Client: Which surface of the target does this nanobody cover?

Consultant: Mainly a patch of beta strands, with adjoining loops and a short helix, on ApaG, a Co2+/Mg2+ efflux protein from Lewinella. All structures and binding outcomes here are computed, with no experiment behind them.

Client: Here is the target: MPTLITQDIKIMVQARYEPAHSMPVQQQYIFSYRVKIENLGRETVQLLRRHWVITDGLGHVREVEGDGVIGQQPVIAPGEQHQYDSWSPLATPLGHMEGAYLMRSVDTQATFQVRIPRFELQASTIDN

And the starting nanobody: EVQLVESGGGLVQAGGSLRLSCVASGIIIRNIIMAWYRQPPGNERDWVATIFHDTTLYADSVKGRFTVSRDNAKNTLYLQMNSLEPEDTATYYCWDKWDNIWGQGTLVTVSS

Folding the sequences together gives this model.
């Protein structure tokens, strides 16, 4: 499971191919992913923004940036975690995602970036 | 510990409606992918509907008749079933896809 720790914030990401919701003949491959964010530090943090870099199997890159995740800016106390599911379409059966979250310490108001580990997107029908 | 409890099943005449509920504990359903499946008597479980974020997806056999939704304040998933047919007779289950956790099911019987 892809995992990174940045300034005591642990990010774990797991992806799955969704064949029932994909249309390969139309070059649409749907992947779902679960993100777990664990606060290993001593300060309460709030997730402010997300930045995703999504690369398909042909090397085409797109970026998604915005406030929060799934319509939320979660506040994560020391020792707590936040998890959420989301999805990403690709035009190819292979690709990868990576990125960063912009976090803020509630106690100090300092902002910092937390890296999201690169994870692979792979349609299971091509792994024979 | 994650638990899912379905309710709202029963006997209904063809053409009728029912609303099923799935109350979740130990997990926040607004944040995860949830689904409804059904198991007709003597058959395997069939996918019915999926909800994640604002996206809903339906099996062709129920499209236009069933609606999946959730109430985040009650941590409850719903399946509104309209225009019921005898072929909809099944035990209905809610499912937490990533944790692979099922409820115990609620029986729906549609009489002609």
């Amino acid at each position: 499971m892809p995992t990174l720790i940045t300034q005591d914030i642990k990010i774990m990401v797991q992806a799955r191919y969704e064949p029932a919701h994909s249309m390969p003949v139309q070059q649409q491959y749907i992947f779902s992913y679960r993100v777990k964010i664990e606060n290993l530090g001593r300060e309460t943090v709030q997730l402010l923004r997300r930045h995703w870099v999504i690369t398909d199997g042909l090397g085409h890159v797109r970026e998604v940036e915005g406030d929060g995740v799934i319509g939320q800016q979660p506040v994560i106390a020391p020792g707590e975690q936040h998890q959420y599911d989301s999805w990403s379409p690709l035009a190819t059966p292979l690709g990868h995602m990576e990125g960063a979250y912009l976090m803020r310490s509630v106690d100090t108001q300092a902002t910092f970036q937390v890296r999201i580990p690169r994870f692979e997107l792979q349609a299971s029908t091509i792994d024979n | 510990e994650v638990q899912l409890v379905e309710s709202g099943g029963g006997l209904v005449q063809a053409g009728g409606s029912l609303r099923l509920s799935c109350v979740a504990s130990g997990i926040i359903i607004r944040n995860i992918i949830m689904a409804w499946y059904r198991q007709p008597p003597g058959n395997e479980r069939d996918w019915v509907a999926t909800i994640f974020h604002d996206t809903t997806l339906y099996a062709d056999s129920v499209k236009g008749r069933f609606t999946v939704s959730r109430d985040n304040a009650k941590n409850t998933l719903y399946l509104q079933m309209n225009s019921l047919e005898p072929e909809d007779t099944a035990t209905y289950y809610c499912w937490d896809k990533w944790d692979n956790i099922w409820g115990q099911g609620t029986l729906v019987t549609v009489s002609s």

Numbering is sequential along each chain, not by an antibody scheme. Each round edits the parent, the best nanobody so far.

In CDR2, His53 touches target Ile70 and Ser86 and hydrogen-bonds to the Asp85 backbone. If the parent acquires p.His53Gln, which way does binding move?

Consultant: Probably nowhere, so the parent stays. Gln53 keeps only Ile70, but a new hydrogen bond from binder Asn31 to target Gln72 may compensate.

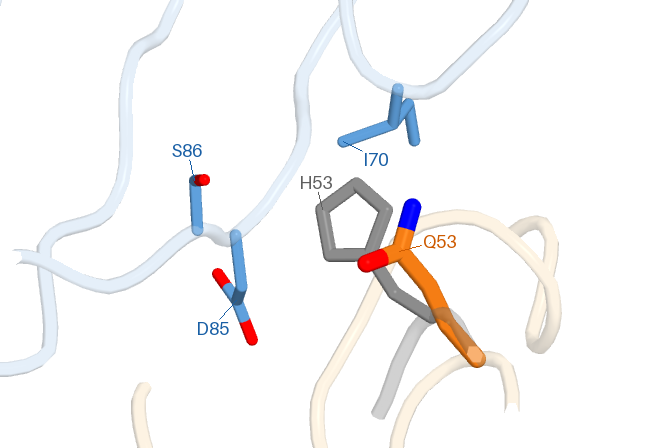
Here p.His53Gln sits beside target Ile70, Asp85 and Ser86, with the old side chain gray, the new orange and the target blue. Here and below, any dashes link polar atoms that lie close in one sampled model; some don't hold up in repeat predictions, and the text doesn't count them.

Client: Asp99 in CDR3 forms a salt bridge with target Arg34. What is the net effect of p.Asp99Arg?

Consultant: A predicted loss, with no reliable placement. Reversing the charge presumably turns attraction into repulsion.

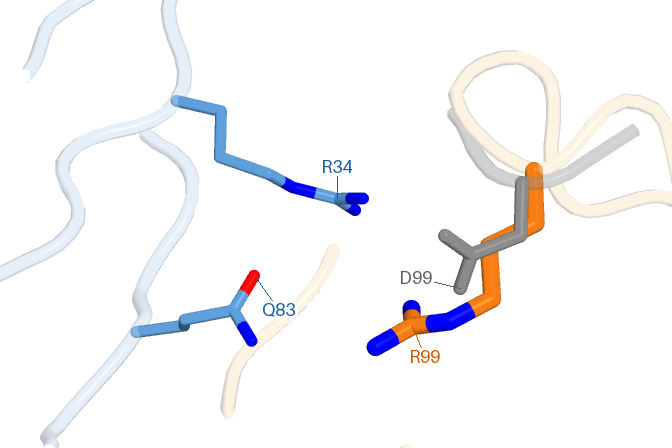
The p.Asp99Arg edit near target Arg34 and Gln83.

Client: Asn31 in CDR1 touches target Ile70 and Tyr84 and pairs backbones with Asp85. Trp98 in CDR3 covers target Gln14 to Arg16, Ser32 to Arg34, and Asp85. Does p.Asn31Phe + p.Trp98Asp damage the interface?

Consultant: Yes, predicted binding suffers badly, and no dependable complex emerges. Two well-connected residues change together, so this round cannot divide the blame.

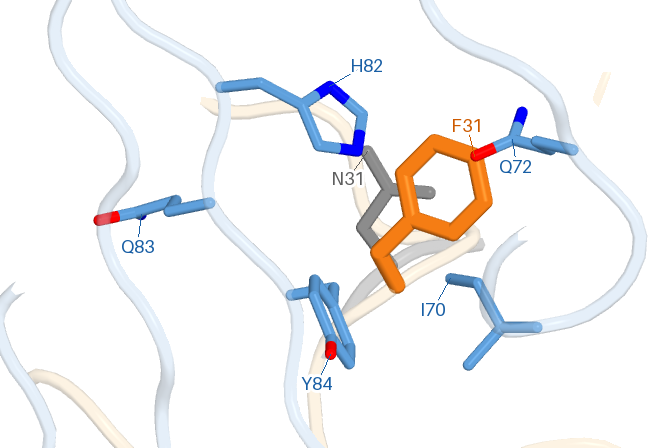
The p.Asn31Phe edit, overlaid on the parent's pose, near target Ile70 and Tyr84.

Client: Leu57 in CDR2 rests against target His21. In what direction, if any, does p.Leu57Lys move binding?

Consultant: Downward in the prediction, with the docking uncertain. A charged, flexible chain may cover that ring less well than leucine.

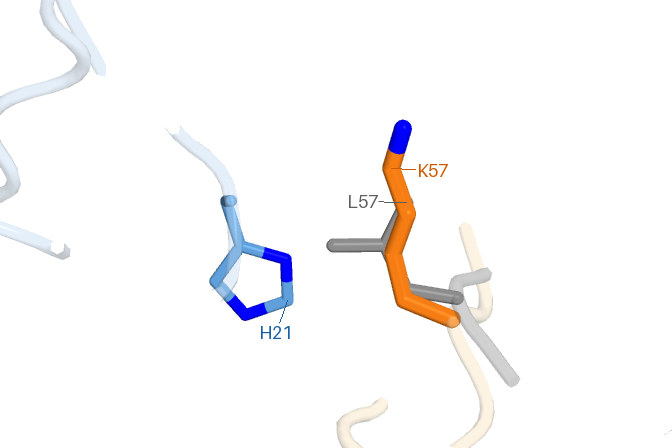
The p.Leu57Lys edit beside target His21.

Client: Suppose the parent takes p.Trp98Asp alone, at that broad contact spanning target Gln14 to Asp85?

Consultant: Predicted binding falls steeply and no trustworthy pose remains, so the phenylalanine is not needed for a collapse. Aspartate probably cannot replace the ring's broad surface, even with arginines nearby.

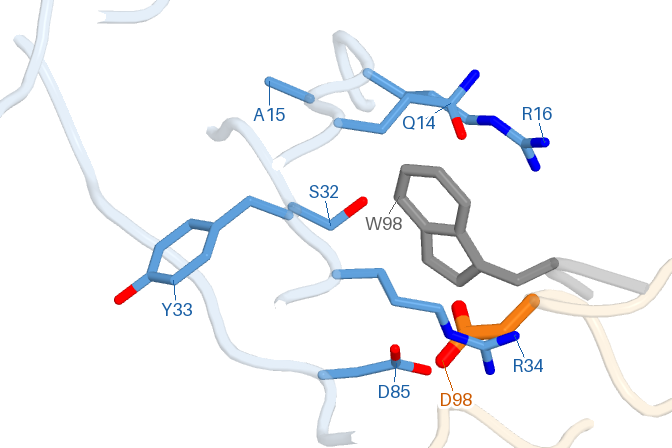
The p.Trp98Asp edit, overlaid on the parent's pose, among target Arg16, Arg34 and Asp85.

Client: Arg30 touches target Gln72, Ile32 touches Asp85, and Leu57 touches His21. What is the net effect of p.Arg30Pro + p.Ile32Pro + p.Leu57Trp?

Consultant: A large predicted loss, without a settled pose. Two prolines could distort CDR1, though the tryptophan may also contribute.

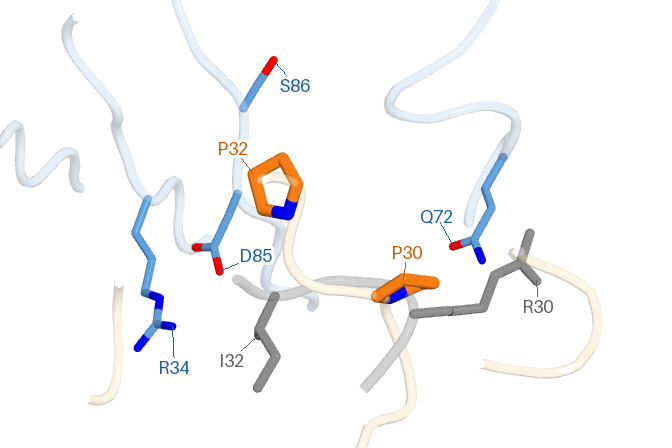
The p.Arg30Pro and p.Ile32Pro edits near target Gln72 and Asp85.

Client: Does p.Ile32Val, at that contact with target Asp85, harm the interface?

Consultant: No, binding likely holds, and the parent stays. Valine keeps the contact and binder Asn31 gains a hydrogen bond to the target Gln83 backbone. The extra methyl seems dispensable.

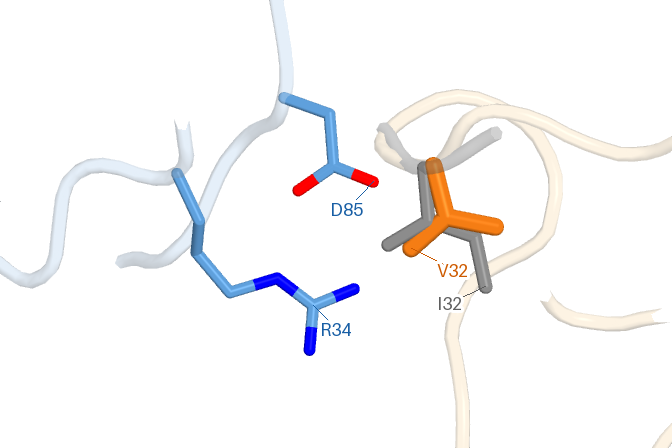
The p.Ile32Val edit beside target Arg34 and Asp85.

Client: Binder Asn31, Ile32 and Ile33 all meet target Asp85, the first and last through backbone hydrogen bonds. Where does p.Asn31Met + p.Ile32Lys + p.Ile33Tyr take binding?

Consultant: Far downward, by prediction, with no credible placement. Three longer side chains may crowd the backbone pairing.

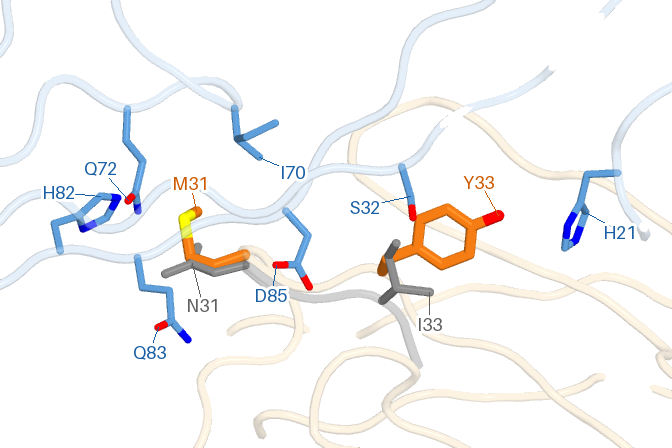
The p.Asn31Met and p.Ile33Tyr edits near target Ile70 and Asp85.

Client: Lys97 in CDR3 touches and salt-bridges target Glu18, and its backbone bonds to the like-charged Arg16. If the parent acquires p.Lys97Arg?

Consultant: Binding most likely rises, making this the new parent. Arg97 keeps the salt bridge but loses the Arg16 bond. Binder Trp98 now hydrogen-bonds to target Arg16 and Ser32, and binder His53 to the Ile70 backbone. Arginine's longer reach may let the loop settle better.

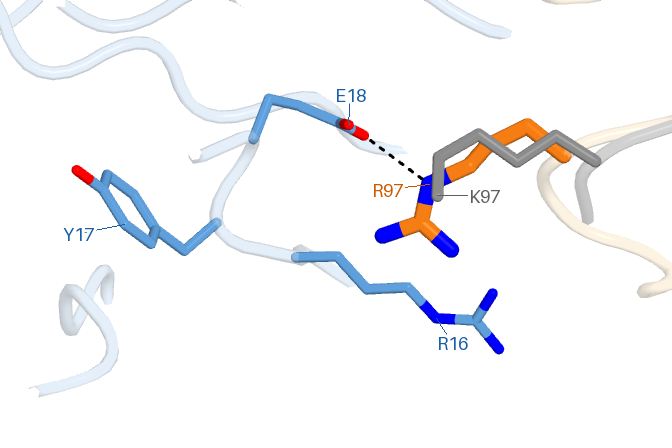
The p.Lys97Arg edit beside target Arg16, Tyr17 and Glu18.

Client: Ile32 and Ile33 lie against target Asp85, while Thr50 in CDR2 touches and hydrogen-bonds to His21. What is the net effect of p.Ile32Leu + p.Ile33Leu + p.Thr50Ala?

Consultant: A heavy predicted loss, leaving the pose unresolved. Alanine lacks the hydroxyl that could bond to His21, but no edit is isolated.

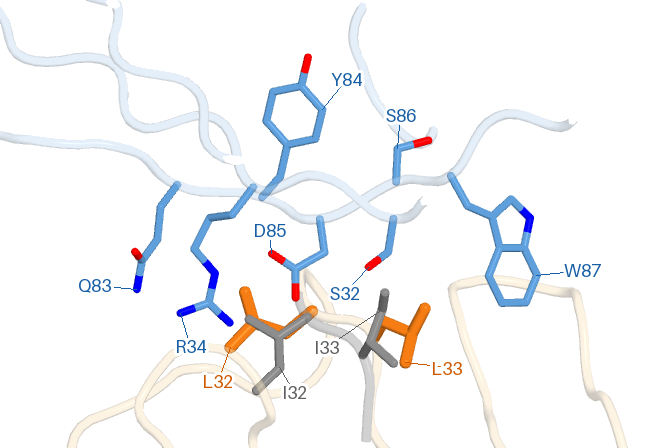
The p.Ile32Leu and p.Ile33Leu edits near target Arg34, Asp85 and Trp87.

Client: Ile27 grazes target Gln83, Asn31 bonds to Gln83 and Asp85, and Ile33 also bonds to Asp85. Does p.Ile27Leu + p.Asn31Asp + p.Ile33Trp damage the interface?

Consultant: Yes, severely in the prediction, which finds no convincing complex. Added negative charge and bulk near target Asp85 are both plausible causes.

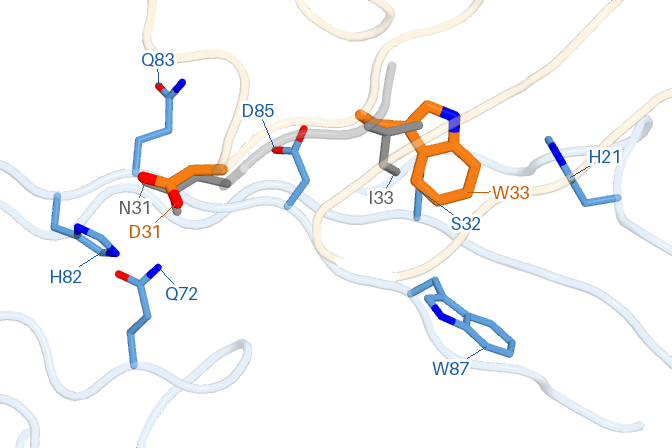
The p.Asn31Asp and p.Ile33Trp edits near target Gln83, Asp85 and Trp87.

Client: Ile32 still leans on target Asp85. Which way, if any, does p.Ile32Thr move binding?

Consultant: Upward, as modelled, and it is carried forward. Thr32 only brushes target Arg34 and Asp85, and binder Thr50 loses its packing against His21, so contacts don't explain the gain. A small polar group may suit those charged neighbours.

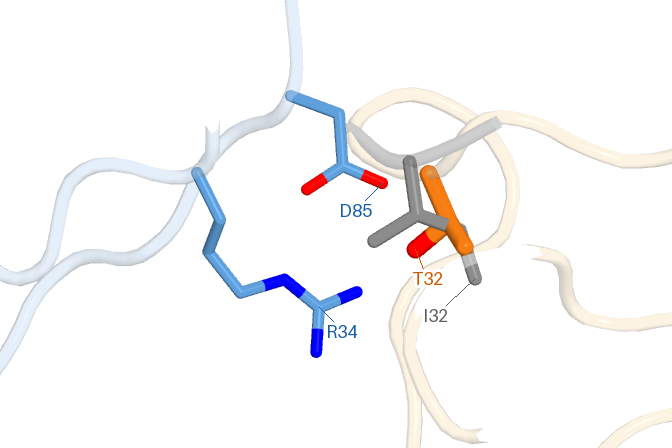
The p.Ile32Thr edit beside target Arg34 and Asp85.

Client: Thr50 now hydrogen-bonds to target His21 and touches Trp87. Suppose the parent takes p.Thr50Arg?

Consultant: Predicted binding drops sharply. Arg50 bonds to and lies against His21, and binder Phe52 gains target Asp85, but positions 50 and 57 both lose Trp87. The long side chain probably disturbs a tight space.

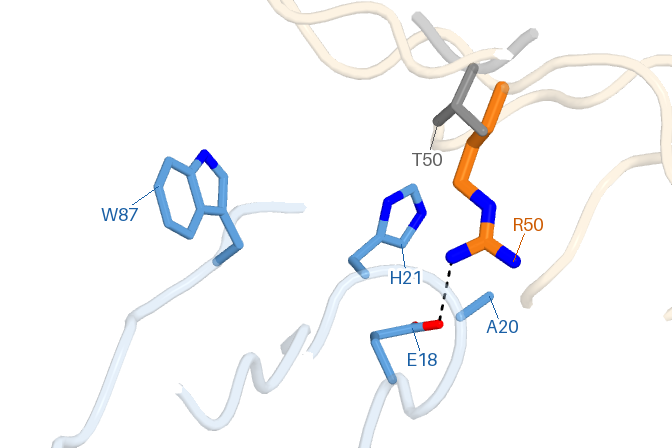
The p.Thr50Arg edit near target His21 and Trp87.

Client: Ile33 touches target Asp85 and Trp87, its backbone bonding to Asp85, while Asp99 pairs with Arg34. What is the net effect of p.Ile33Pro + p.Asp99Gly?

Consultant: A large predicted loss, with no firm docking. Proline has no backbone NH to donate and glycine cannot form a salt bridge; either could matter.

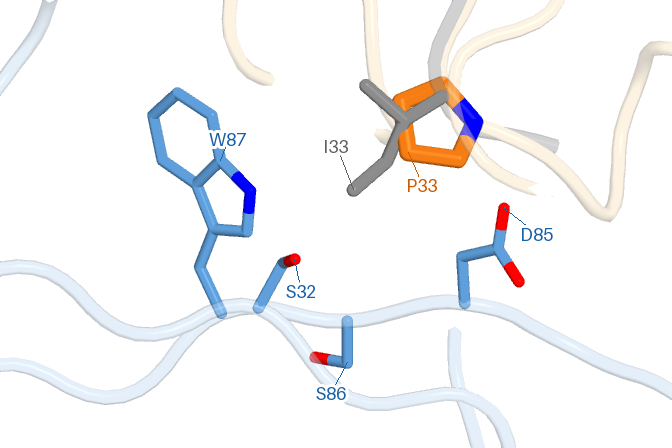
The p.Ile33Pro edit, overlaid on the parent's pose, near target Asp85 and Trp87.

Client: Phe52 touches target Trp87, and His53 touches Ile70 and bonds to its backbone. Does p.Phe52Ile + p.His53Tyr hurt the interface?

Consultant: No, it likely benefits binding and becomes the parent. Ile52 meets target Ser86 and Trp87, Tyr53 gives up the hydrogen bond but covers Ile70 and Gly71, and binder Thr50 packs against His21 again. The pair may simply fit more snugly.

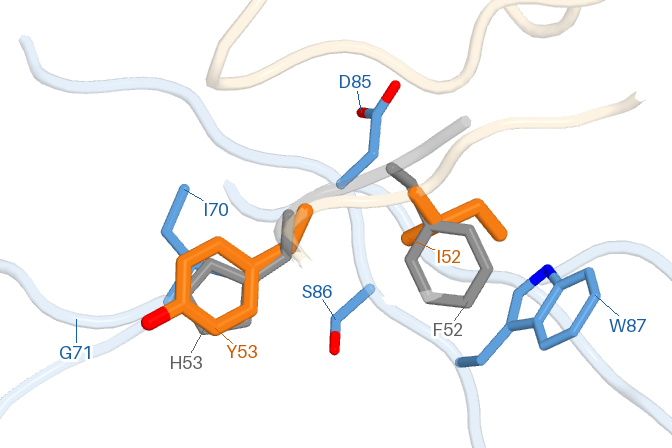
The p.Phe52Ile and p.His53Tyr edits beside target Ile70, Gly71, Ser86 and Trp87.

Client: Binder Met34 makes no lasting target contact. In what direction does p.Met34Leu move binding?

Consultant: Predicted binding stays put, as does the parent. Leucine makes no lasting contact either, which probably explains it.

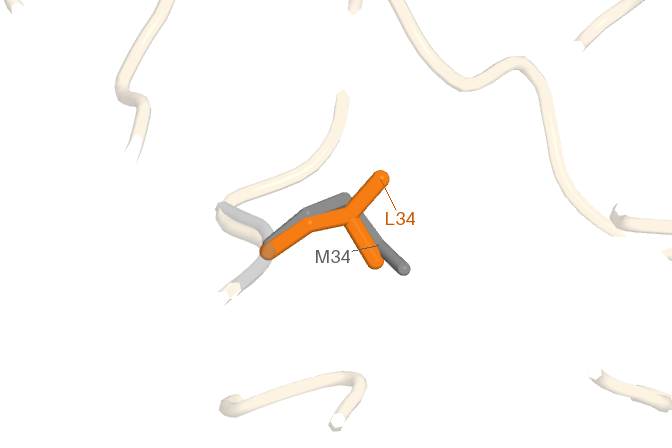
The p.Met34Leu edit, with no target residue close enough to draw.

Client: Ile29 has no stable contact, Ile33 holds target Asp85, and Trp98 covers its broad patch, bonding to Arg16 and Ser32. If the parent acquires p.Ile29Val + p.Ile33Leu + p.Trp98Tyr?

Consultant: Binding most likely improves, and all three are kept. Val29 stays clear and Leu33 preserves the Asp85 contacts. Tyr98 loses target Ala15 and Asp85 but hydrogen-bonds to the backbones of Arg16, Ser32 and Tyr33, and to the Ser32 side chain. Binder Asp96 gains a salt bridge with target Arg34, while binder Arg97 trades Glu18 packing for a bond to the Tyr17 backbone. The richer polar network may be responsible, though no edit is tested alone.

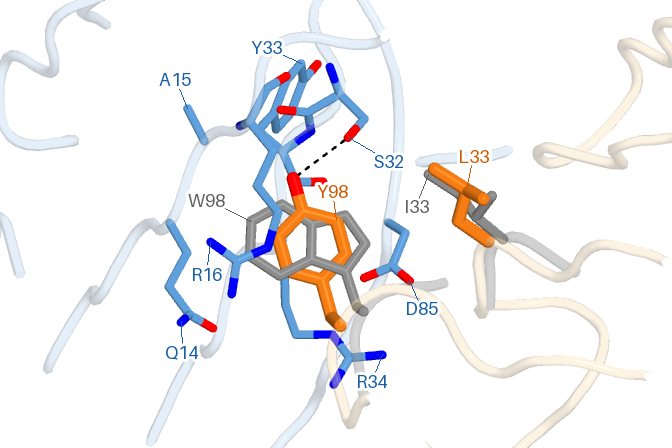
The p.Trp98Tyr and p.Ile33Leu edits among target Arg16, Ser32, Tyr33, Arg34 and Asp85.

Client: Thr55 in CDR2 just grazes target Trp87. What is the net effect of p.Thr55Val?

Consultant: A large predicted loss. Val55 sits against Trp87 and binder Arg97 regains its Glu18 packing, so contacts don't account for it. Perhaps the hydroxyl supports the loop's shape.

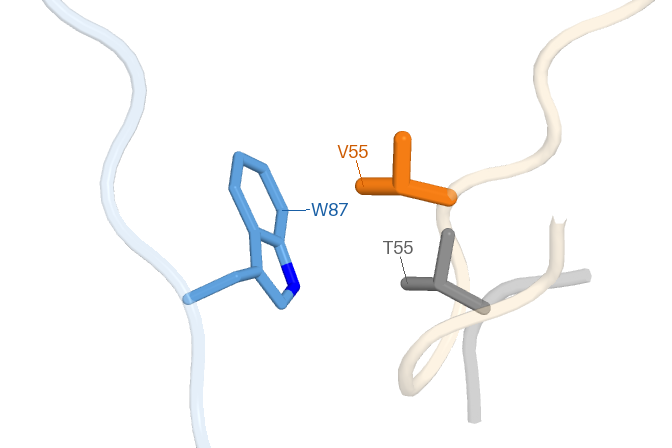
The p.Thr55Val edit beside target Trp87.

Client: Thr50 touches and bonds to target His21, and Tyr98 bonds to Arg16, Ser32 and Tyr33. Does p.Thr50Met + p.Tyr98Leu damage the interface?

Consultant: Yes, predicted binding suffers greatly, and the pose is uncertain. Both edits remove a hydroxyl, and one an aromatic ring, so either may be at fault.

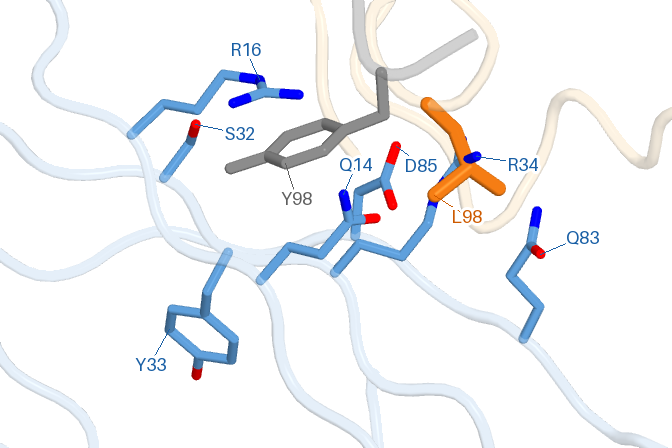
The p.Tyr98Leu edit, overlaid on the parent's pose, near target Arg16, Ser32 and Arg34.

Client: Which design comes out best?

Consultant: The one carrying p.Ile29Val + p.Ile32Thr + p.Ile33Leu + p.Phe52Ile + p.His53Tyr + p.Lys97Arg + p.Trp98Tyr. It has a confidently modelled interface and is predicted to bind far better than the start.

Its sequence is: EVQLVESGGGLVQAGGSLRLSCVASGIIVRNTLMAWYRQPPGNERDWVATIIYDTTLYADSVKGRFTVSRDNAKNTLYLQMNSLEPEDTATYYCWDRYDNIWGQGTLVTVSS

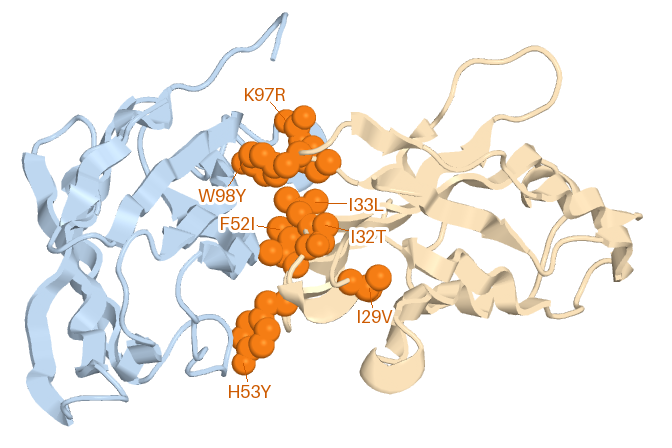
The whole final complex, target pale blue and binder pale orange, with changed side chains as orange spheres.

Client: So what does this target want from a binder?

Consultant: In CDR3, the predictions favor an aromatic residue at 98, with tyrosine bonding into the strands around target Ser32. Around it they favor complementary charges: Arg97 for target Glu18, and Asp96 and Asp99 for target Arg34.

In CDR1, they favor backbone bonds from Asn31 and an aliphatic residue at 33 to target Asp85, with a small polar threonine between them. Further along, binder Trp47, Thr50 and Leu57 gather around target His21, Ile52 meets target Trp87, and Tyr53 covers target Ile70.

They disfavor aspartate at 98, arginine at 50 or 99, lysine at 57 and valine at 55. Prolines or extra bulk in CDR1 also look risky, although that evidence comes only from combined edits.